# Side-chain requirements of an antibody Fv against a clostridial transposon-transfer assisting protein

A helical isoleucine, met by three antibody side chains at once, distinguished the site studied on the transposon-transfer assisting protein of Clostridia. All structures and binding outcomes described here came from computation rather than measurement.

Target sequence, possibly a single domain: MDKKFTVEESNLICIFAGESRTEVIKDISRALKHLEEDALIELSGKVLEKLNGMSDEEFARIDLTAAE

Starting Fv: VH: EVQLQQSGPELVKPGASVKVSCKASGYGSDGYIMYWVKQSHGKSLEWIGYIFFYFEIASYNQKFKGKATLTVDKSSSTAFMHLNSLTSEDSAVYYCARSRPGGQQIMEYWGQGTSVTVSS VL: DIVLTQSPASLAVSLGQRATISCKASQSVTYGGRSYLNWYQQKPGQPPKLLIYAASNLHSAIPARFSGSGSGTDFTLNIHPVQEEDAATYYCQQQGGHPLTFGGGTKLEIK

This is the structural model for those sequences.
């Protein structure tokens, strides 16, 4: 089953996206420590949940360019 | 190529406010971080804060909370830094710098700098 | 705050020789095997220019005579061979912790 990111989730990932799922998770997790806005904290949490729930191969198939 | 054009020099009186602009050119993507940096007397560099351009959400160096406010106008691709209650200690060159979407979260591209001089 | 101490404060190097600039952090800026330490060059009247990110990665369009090394708290920028256009002030900067901080700078002169 393909995991889809919403437009907002895709835009968050694009700020941090290197090429690997692991690097994106690391970068978002580091940024989350310093976020103060509830909406961005919640969005980051949802993105981390989806990323942790997928494989590297699933992540590699996701087309993030459409979110821009 | 990414270019950042900052507003011109400011000469102001103590107690005044100033708003420095930083316009990014030639891009469709807002997926970057805009950083703001202070440089006093051509010496030490201090990070003021950054703002997630797309989300319009800022994070600040505690030293500059209450002094600086970071905002964006997405329609004009412009970031702003507002400095309030200026004193001579605020006289400096201020830089904007940004990351590249889908890249490292680093100060990769820099504006030309805006000189702010607070005269006594 | 993580304090970055650069040494020397200034140095003069003959054309074609090696310049070595040290940056020492008050606490480690290396996490998960990645060093959050960058190097910038700044010439008078110009903004800083990114040279190296993550301790050792050469930024696009930066000449290979620039190199970075180190981990943890001890980092080095090397310039070899030094050329006339390398006269500038060099800054290290960390993003391993908030607030982001810069070193005090090292002024390189060509003698």
């Amino acid at each position: 089953m393909d995991k889809k990111f919403t437009v907002e989730e895709s835009n968050l990932i694009c700020i941090f996206a290197g090429e690997s799922r692991t690097e994106v998770i690391k970068d978002i997790s580091r940024a989350l420590k310093h976020l103060e806005e509830d909406a961005l904290i919640e969005l980051s949490g949802k993105v981390l949940e989806k990323l942790n729930g997928m494989s590297d191969e699933e992540f590699a198939r996701i087309d993030l360019t459409a979110a821009e | 190529e990414v270019q950042l054009q900052q507003s011109g020099p400011e000469l102001v009186k103590p107690g005044a406010s100033v708003k420095v602009s930083c316009k990014a050119s030639g891009y469709g993507s807002d997926g970057y971080i805009m950083y703001w940096v202070k440089q006093s007397h051509g010496k030490s560099l201090e990070w003021i804060g950054y703002i997630f351009f797309y989300f319009e959400i800022a994070s600040y160096n505690q030293k500059f909370k209450g002094k600086a406010t970071l905002t964006v106008d997405k329609s004009s691709s412009t970031a702003f830094m507002h400095l309030n209650s200026l004193t001579s200690e605020d006289s400096a060159v201020y830089y904007c710098a940004r990351s590249r979407p889908g890249g490292q979260q680093i100060m990769e591209y820099w504006g030309q700098g805006t000189s702010v001089t607070v005269s006594s | 705050d993580i304090v970055l101490t650069q040494s020397p404060a200034s140095l003069a190097v003959s054309l074609g020789q090696r310049a070595t600039i040290s940056c020492k952090a008050s606490q480690s800026v290396t996490y998960g095997g990645r060093s959050y330490l960058n190097w910038y060059q700044q010439k008078p009247g110009q903004p800083p220019k990114l040279l190296i990110y993550a301790a050792s990665n050469l930024h696009s369009a930066i000449p290979a005579r620039f190199s970075g090394s180190g981990s943890g708290t001890d980092f080095t920028l090397n310039i070899h061979p030094v050329q006339e256009e390398d006269a500038a002030t060099y800054y290290c900067q960390q993003q391993g912790g908030h607030p982001l901080t810069f070193g005090g700078g090292t002024k390189l002169e060509i003698k």

Numbering is sequential along each chain. The isoleucine, target Ile15, lay against heavy Ile33, Phe52 and Phe55, within a hydrophobic patch that included Leu12, Phe16, Leu35, Leu40 and Leu43. The light chain faced a more polar stretch around target Glu23, Arg30 and His34. Each variant was built on and compared with the reference, the best design to that point. Antibody residues are labelled heavy or light; their contact partners belong to the target.

## Variant 1

Where heavy p.Ser29Ala/light p.Gly32Arg was made, predicted affinity slipped. Heavy Ser29 in CDR-H1 had only grazed target Glu68, and light Gly32 in CDR-L1 target Lys26. Arginine near a lysine could be repulsive, but no reliable pose emerged to test that idea.

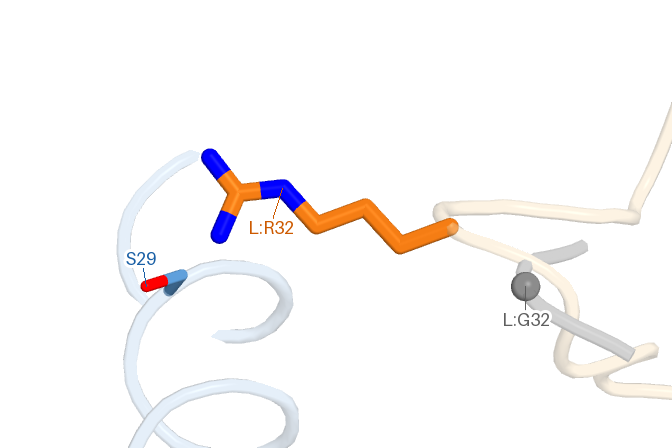
Light p.Gly32Arg near target Ser29, with the old side chain gray, the new orange and target residues blue. The close-ups each come from a single predicted structure, whose polar contacts are dashed; the text goes by what most predictions agree on, which may be fewer bonds.

## Variant 2

Introducing heavy p.Phe52Trp/light p.Tyr36Leu brought a large decline in predicted binding. Heavy Phe52 in CDR-H2 had nestled among target Ile15, Phe16, Leu35 and Leu40, while light Tyr36 in CDR-L1 lay against Arg30. The complex could not be modelled confidently; tryptophan may have overfilled the patch, or leucine lacked the reach of tyrosine.

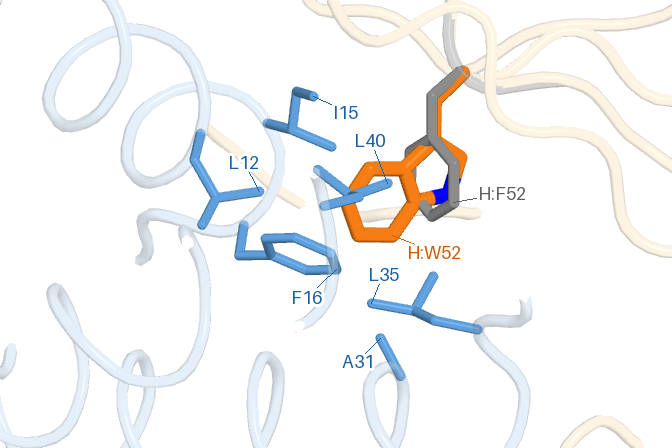
Heavy p.Phe52Trp, overlaid on the reference pose, among target Ile15, Phe16, Leu35 and Leu40.

## Variant 3

Predicted binding by heavy p.Phe55Met/p.Ile57Leu trailed the reference by far. In CDR-H2, heavy Phe55 had covered target Asn11, Leu12, Ile15, Leu40 and Leu43, and heavy Ile57 had met Glu37 and Leu40. Both replacements were hydrophobic, yet placement became uncertain, suggesting that shape mattered too.

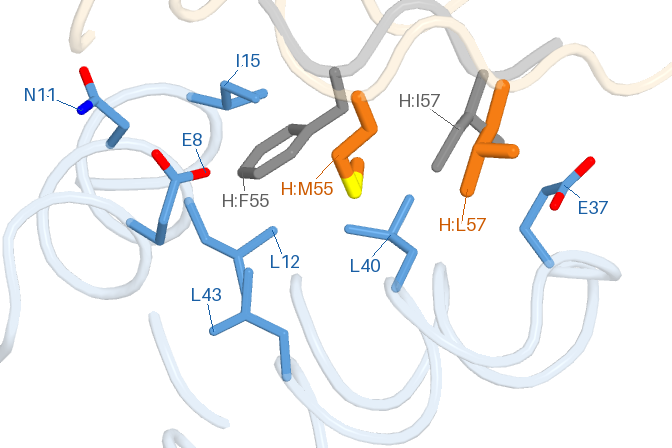
Heavy p.Phe55Met/p.Ile57Leu, overlaid on the reference pose, near target Leu12, Ile15, Glu37 and Leu40.

## Variant 4

Swapping in heavy p.Ile33Leu/light p.Gly32Phe left a weaker predicted binder. Heavy Ile33 in CDR-H1 had rested against target Ile15, whereas light Gly32 hardly reached Lys26. Altered branching or the loss of a flexible glycine might have been responsible; no dependable pose distinguished them.

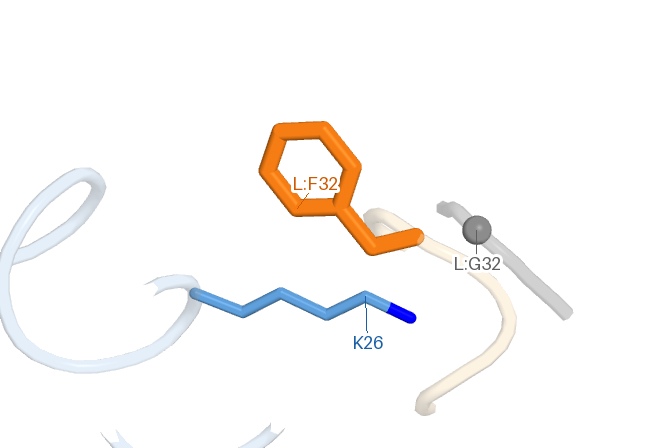
Light p.Gly32Phe beside target Lys26.

## Variant 5

Where heavy p.Gly31Ala/p.Tyr54Asp was made, computed affinity fell. Heavy Gly31 in CDR-H1 had brushed target Cys14 and Ile15, and heavy Tyr54 in CDR-H2 had lain against Glu8 and Asn11, hydrogen bonding to both. The new binding mode was unresolved, but a short, acidic aspartate seemed poorly suited to facing a glutamate.

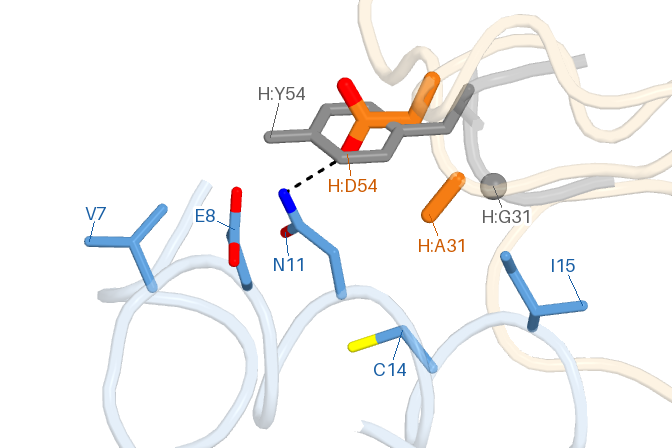
Heavy p.Gly31Ala/p.Tyr54Asp near target Glu8, Asn11, Cys14 and Ile15.

## Variant 6

Introducing heavy p.Phe55Ser/p.Ile57Arg produced a steep decline in predicted binding. No trustworthy pose remained. Serine offered little to cover the target's leucines, and arginine, although complementary to Glu37, may have suited Leu40 poorly.

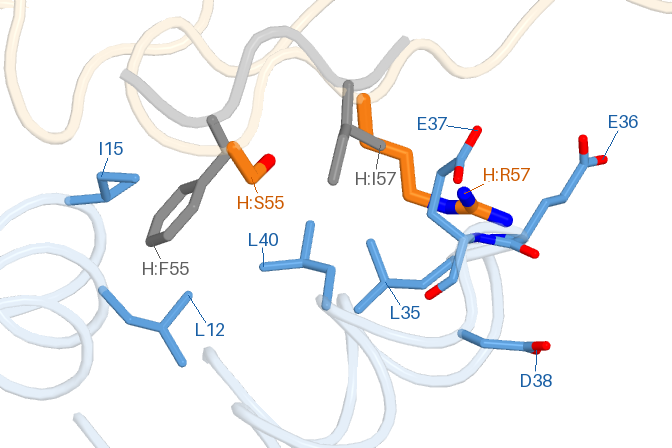
Heavy p.Phe55Ser/p.Ile57Arg, overlaid on the reference pose, near target Leu12, Ile15, Glu37 and Leu40.

## Variant 7

Modelled binding by heavy p.Tyr54Val/light p.Tyr36Val fell far behind the reference. The tyrosines had engaged target Glu8 and Asn11 on one side and Arg30 on the other. Valine has neither their length nor their hydroxyl, which might explain why the Fv could not be placed reliably.

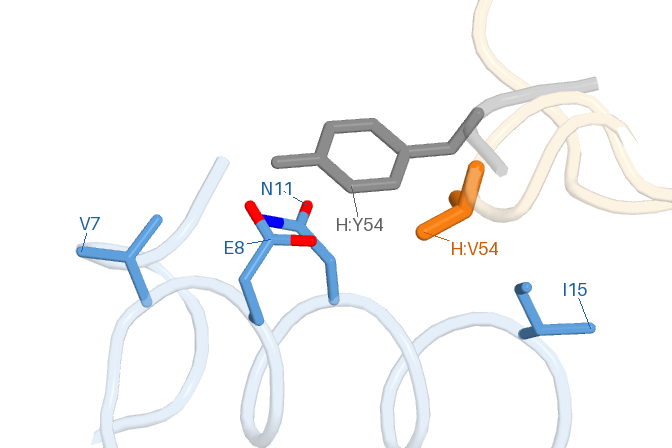
Heavy p.Tyr54Val, overlaid on the reference pose, near target Glu8 and Asn11.

## Variant 8

Swapping in heavy p.Tyr54His/light p.Arg34Phe gave a much weaker predicted binder. Light Arg34 in CDR-L1 had formed a salt bridge with target Glu23, which phenylalanine cannot do, and histidine may have been too short to reproduce the bonds to Glu8 and Asn11. The pose was indeterminate.

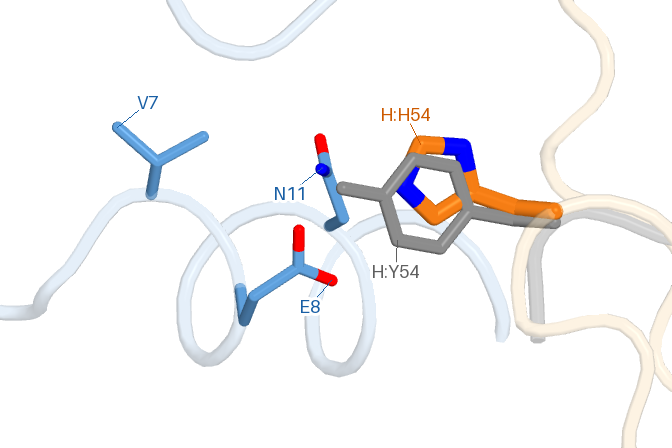
Heavy p.Tyr54His near target Val7, Glu8 and Asn11.

## Variant 9

Where heavy p.Tyr54Asp/p.Gly102His was made, predicted affinity dropped sharply. Heavy Gly102 in CDR-H3 had hydrogen bonded to target Cys14, backbone to backbone. No convincing complex was obtained, but the loss exceeded that of variant 5, which shared the aspartate, hinting that this close approach left little room for histidine.

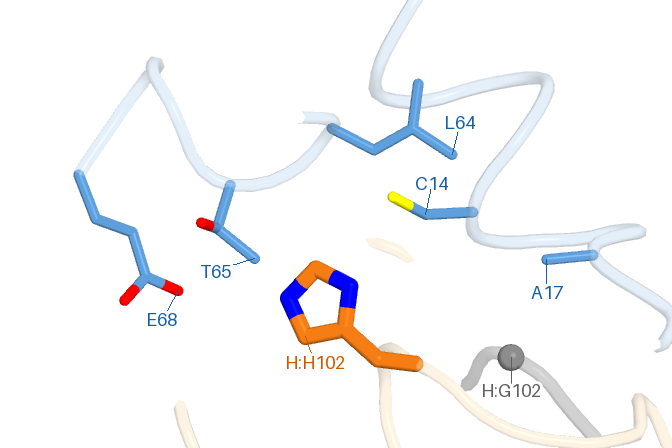
Heavy p.Gly102His near target Cys14, Ala17 and Glu68.

## Variant 10

Introducing light p.Gly97Glu/p.His98Ser led to a large decline in computed binding. In CDR-L3, light Gly97 had skimmed target Arg30, and light His98 had rested against His34. With the pose undetermined, either the added acid or the lost ring contact could have been the cause.

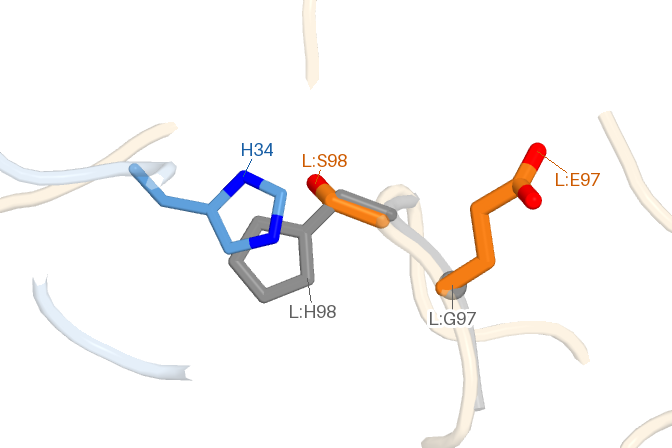
Light p.Gly97Glu/p.His98Ser, overlaid on the reference pose, near target His34.

## Variant 11

Predicted binding by heavy p.Phe52Pro/p.Tyr54His lagged far behind the reference. The changes removed the phenyl ring from target Ile15 and Phe16 and shortened the side chain facing Glu8 and Asn11. Proline may also have distorted CDR-H2, though no credible pose was available to show it.

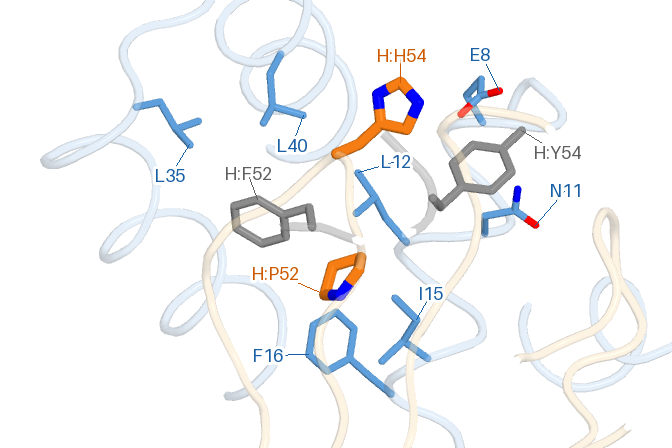
Heavy p.Phe52Pro/p.Tyr54His near target Glu8, Asn11, Ile15 and Phe16.

## Variant 12

Swapping in light p.Gly96Asp/p.Gly97Glu made a stronger predicted binder. Light Asp96 in CDR-L3 kept the glycine's backbone hydrogen bond to target Arg30 and added a salt bridge with it. Light Glu97 only brushed Arg30, Lys33 and His34, while light Tyr31 gained contact with Arg30. Acidic groups plausibly complemented this basic stretch, although neither change was tested alone. Both were carried into the new reference.

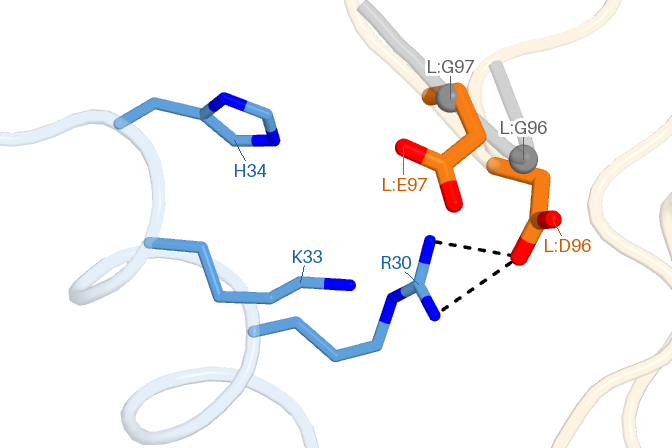
Light p.Gly96Asp/p.Gly97Glu beside target Arg30, Lys33 and His34.

## Variant 13

Where light p.Gln95Glu/p.His98Ser was made, modelled affinity fell steeply. Light Gln95 in CDR-L3 now had only marginal contact with target Arg30, while light His98 still met His34. No secure pose resulted. Variant 10 had shared the serine and the large loss, which suggested, without proving, that the histidine mattered.

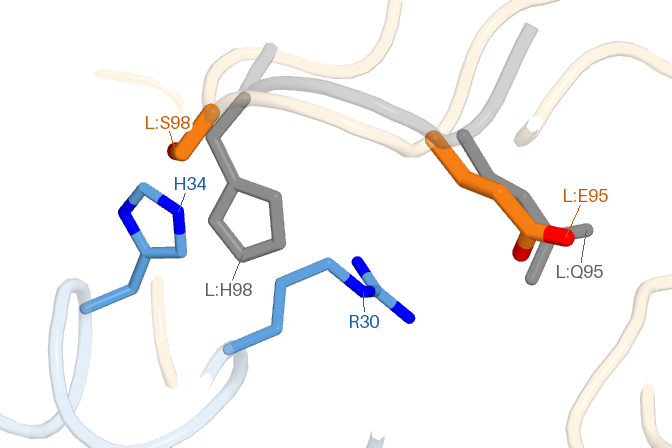
Light p.Gln95Glu/p.His98Ser near target Arg30 and His34.

## Variant 14

Introducing heavy p.Gly31Leu/p.Ile57Val brought an improvement in predicted binding. Where glycine had scarcely reached the target, heavy Leu31 lay against Asn11, Ile15 and Ala67, and heavy Val57 preserved the contacts with Glu37 and Leu40. Heavy Tyr54 gained a hydrogen bond to Asn11 and light Tyr31 a contact with Lys26, while heavy Phe55 lost touch with Asn11. Fuller coverage of the patch's edge was a plausible explanation. Both changes entered the reference.

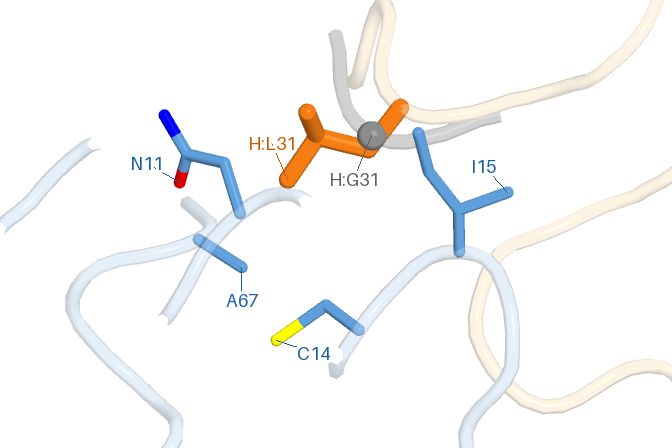
Heavy p.Gly31Leu against target Asn11, Cys14, Ile15 and Ala67.

## Variant 15

Computed binding by heavy p.Phe52His/light p.Gly32Tyr fell far short of the reference. Heavy Phe52 had contacted target Ile15, Phe16 and Leu40; histidine retained only Phe16. Light Tyr32 reached Thr22, where glycine had made no lasting contact. That peripheral gain apparently did not offset a smaller, more polar ring in the hydrophobic centre.

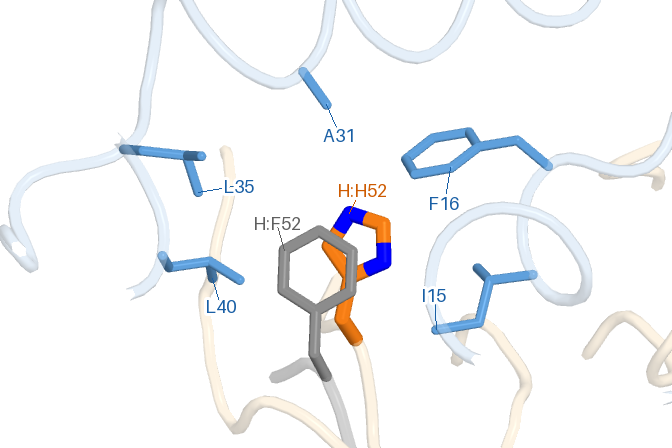
Heavy p.Phe52His among target Ile15, Phe16, Leu35 and Leu40.

## Variant 16

Swapping in heavy p.Tyr54Ala/light p.Tyr36Gln yielded a weaker predicted binder. Heavy Ala54 lost the hydrogen bonds and packing with target Glu8 and Asn11. Light Tyr36 had hydrogen bonded to Asp27 in this reference, whereas glutamine merely grazed Asp27 and Arg30. Heavy Leu31 also lost Ile15. The tyrosines' combination of reach and hydroxyl seemed hard to replace.

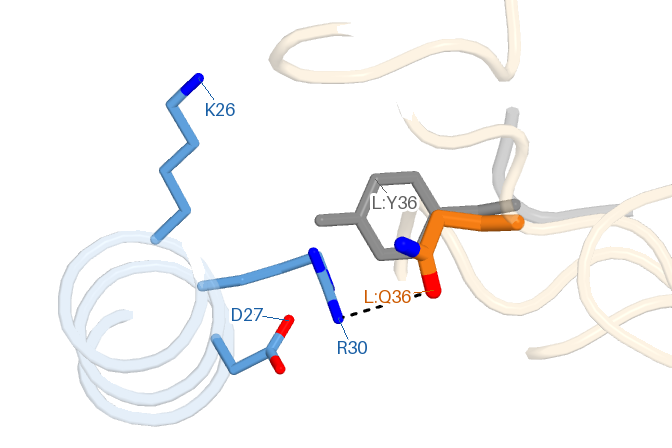
Light p.Tyr36Gln near target Lys26, Asp27 and Arg30.

## Variant 17

Where light p.Tyr31Val/p.Arg34Lys was made, predicted affinity climbed. In CDR-L1, light Tyr31 had lain against target Lys26 and Arg30, which valine only skimmed. Light Arg34 had by then paired with Asp27, whereas lysine formed its salt bridge with Glu23. Charge pairing was thus preserved, but the contacts did not readily explain the gain. Both changes were kept in the reference.

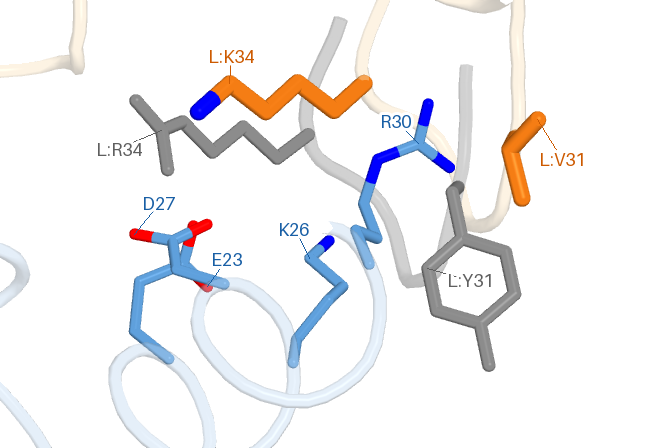
Light p.Tyr31Val/p.Arg34Lys near target Glu23, Lys26, Asp27 and Arg30.

## Variant 18

Introducing heavy p.Tyr54Leu/p.Gln105Tyr caused a large decline in predicted binding. Heavy Leu54 still touched target Asn11 but lost Glu8 and the hydrogen bonds to both. In CDR-H3, heavy Tyr105 met Phe16 and Asp27 as glutamine had. The missing hydrogen bonds were the more evident explanation, although a cost from the bulkier Tyr105 could not be excluded.

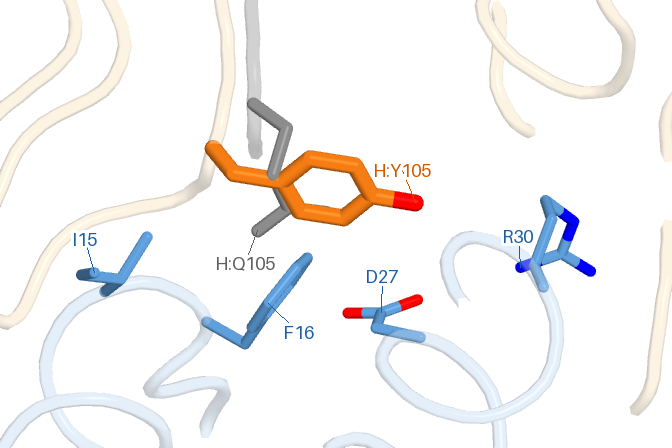
Heavy p.Gln105Tyr near target Phe16 and Asp27.

## What the target favored

The best design was variant 17, carrying heavy p.Gly31Leu/p.Ile57Val and light p.Tyr31Val/p.Arg34Lys/p.Gly96Asp/p.Gly97Glu. It was predicted to bind far better than the starting Fv, with moderate confidence in the modelled interface.

Final Fv: VH: EVQLQQSGPELVKPGASVKVSCKASGYGSDLYIMYWVKQSHGKSLEWIGYIFFYFEVASYNQKFKGKATLTVDKSSSTAFMHLNSLTSEDSAVYYCARSRPGGQQIMEYWGQGTSVTVSS VL: DIVLTQSPASLAVSLGQRATISCKASQSVTVGGKSYLNWYQQKPGQPPKLLIYAASNLHSAIPARFSGSGSGTDFTLNIHPVQEEDAATYYCQQQDEHPLTFGGGTKLEIK

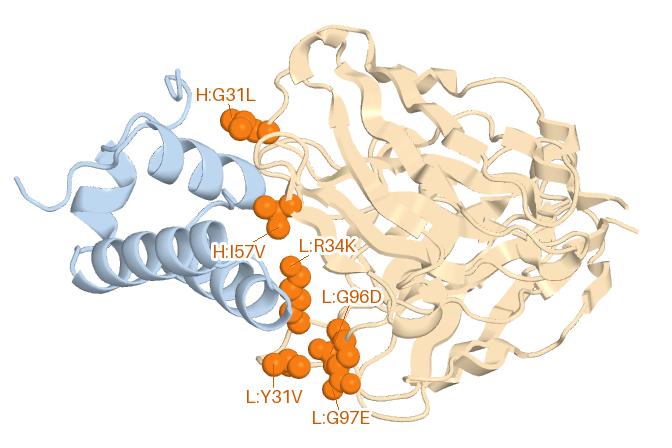
The final complex, with the target pale blue, the Fv pale orange and side chains differing from the start as orange spheres.

Because changes came in pairs, preferences at single positions remained inferences. Over the hydrophobic patch around target Ile15, the predictions favored heavy Phe52 and Phe55, flanked by aliphatic Ile33, Val57 and Leu31, the last contacting only Asn11 in the final model. They also favored a long, hydrogen-bonding ring at heavy Tyr54 for Glu8 and Asn11, and glycine at heavy 102 against the Cys14 backbone.

Around that centre, the predictions favored complementary charges: light Asp96 for target Arg30, light Lys34 for Glu23, and the unchanged framework residue heavy Lys65 for Glu36. Light Tyr36 against Arg30, light His98 against His34 and heavy Gln105 against Phe16 and Asp27 completed the interface. On this evidence, the changes to avoid were those that replaced the CDR-H2 aromatics, even with other hydrophobic residues, removed the rings at light 36 or 98, or added bulk at light Gly32 or heavy Gly102.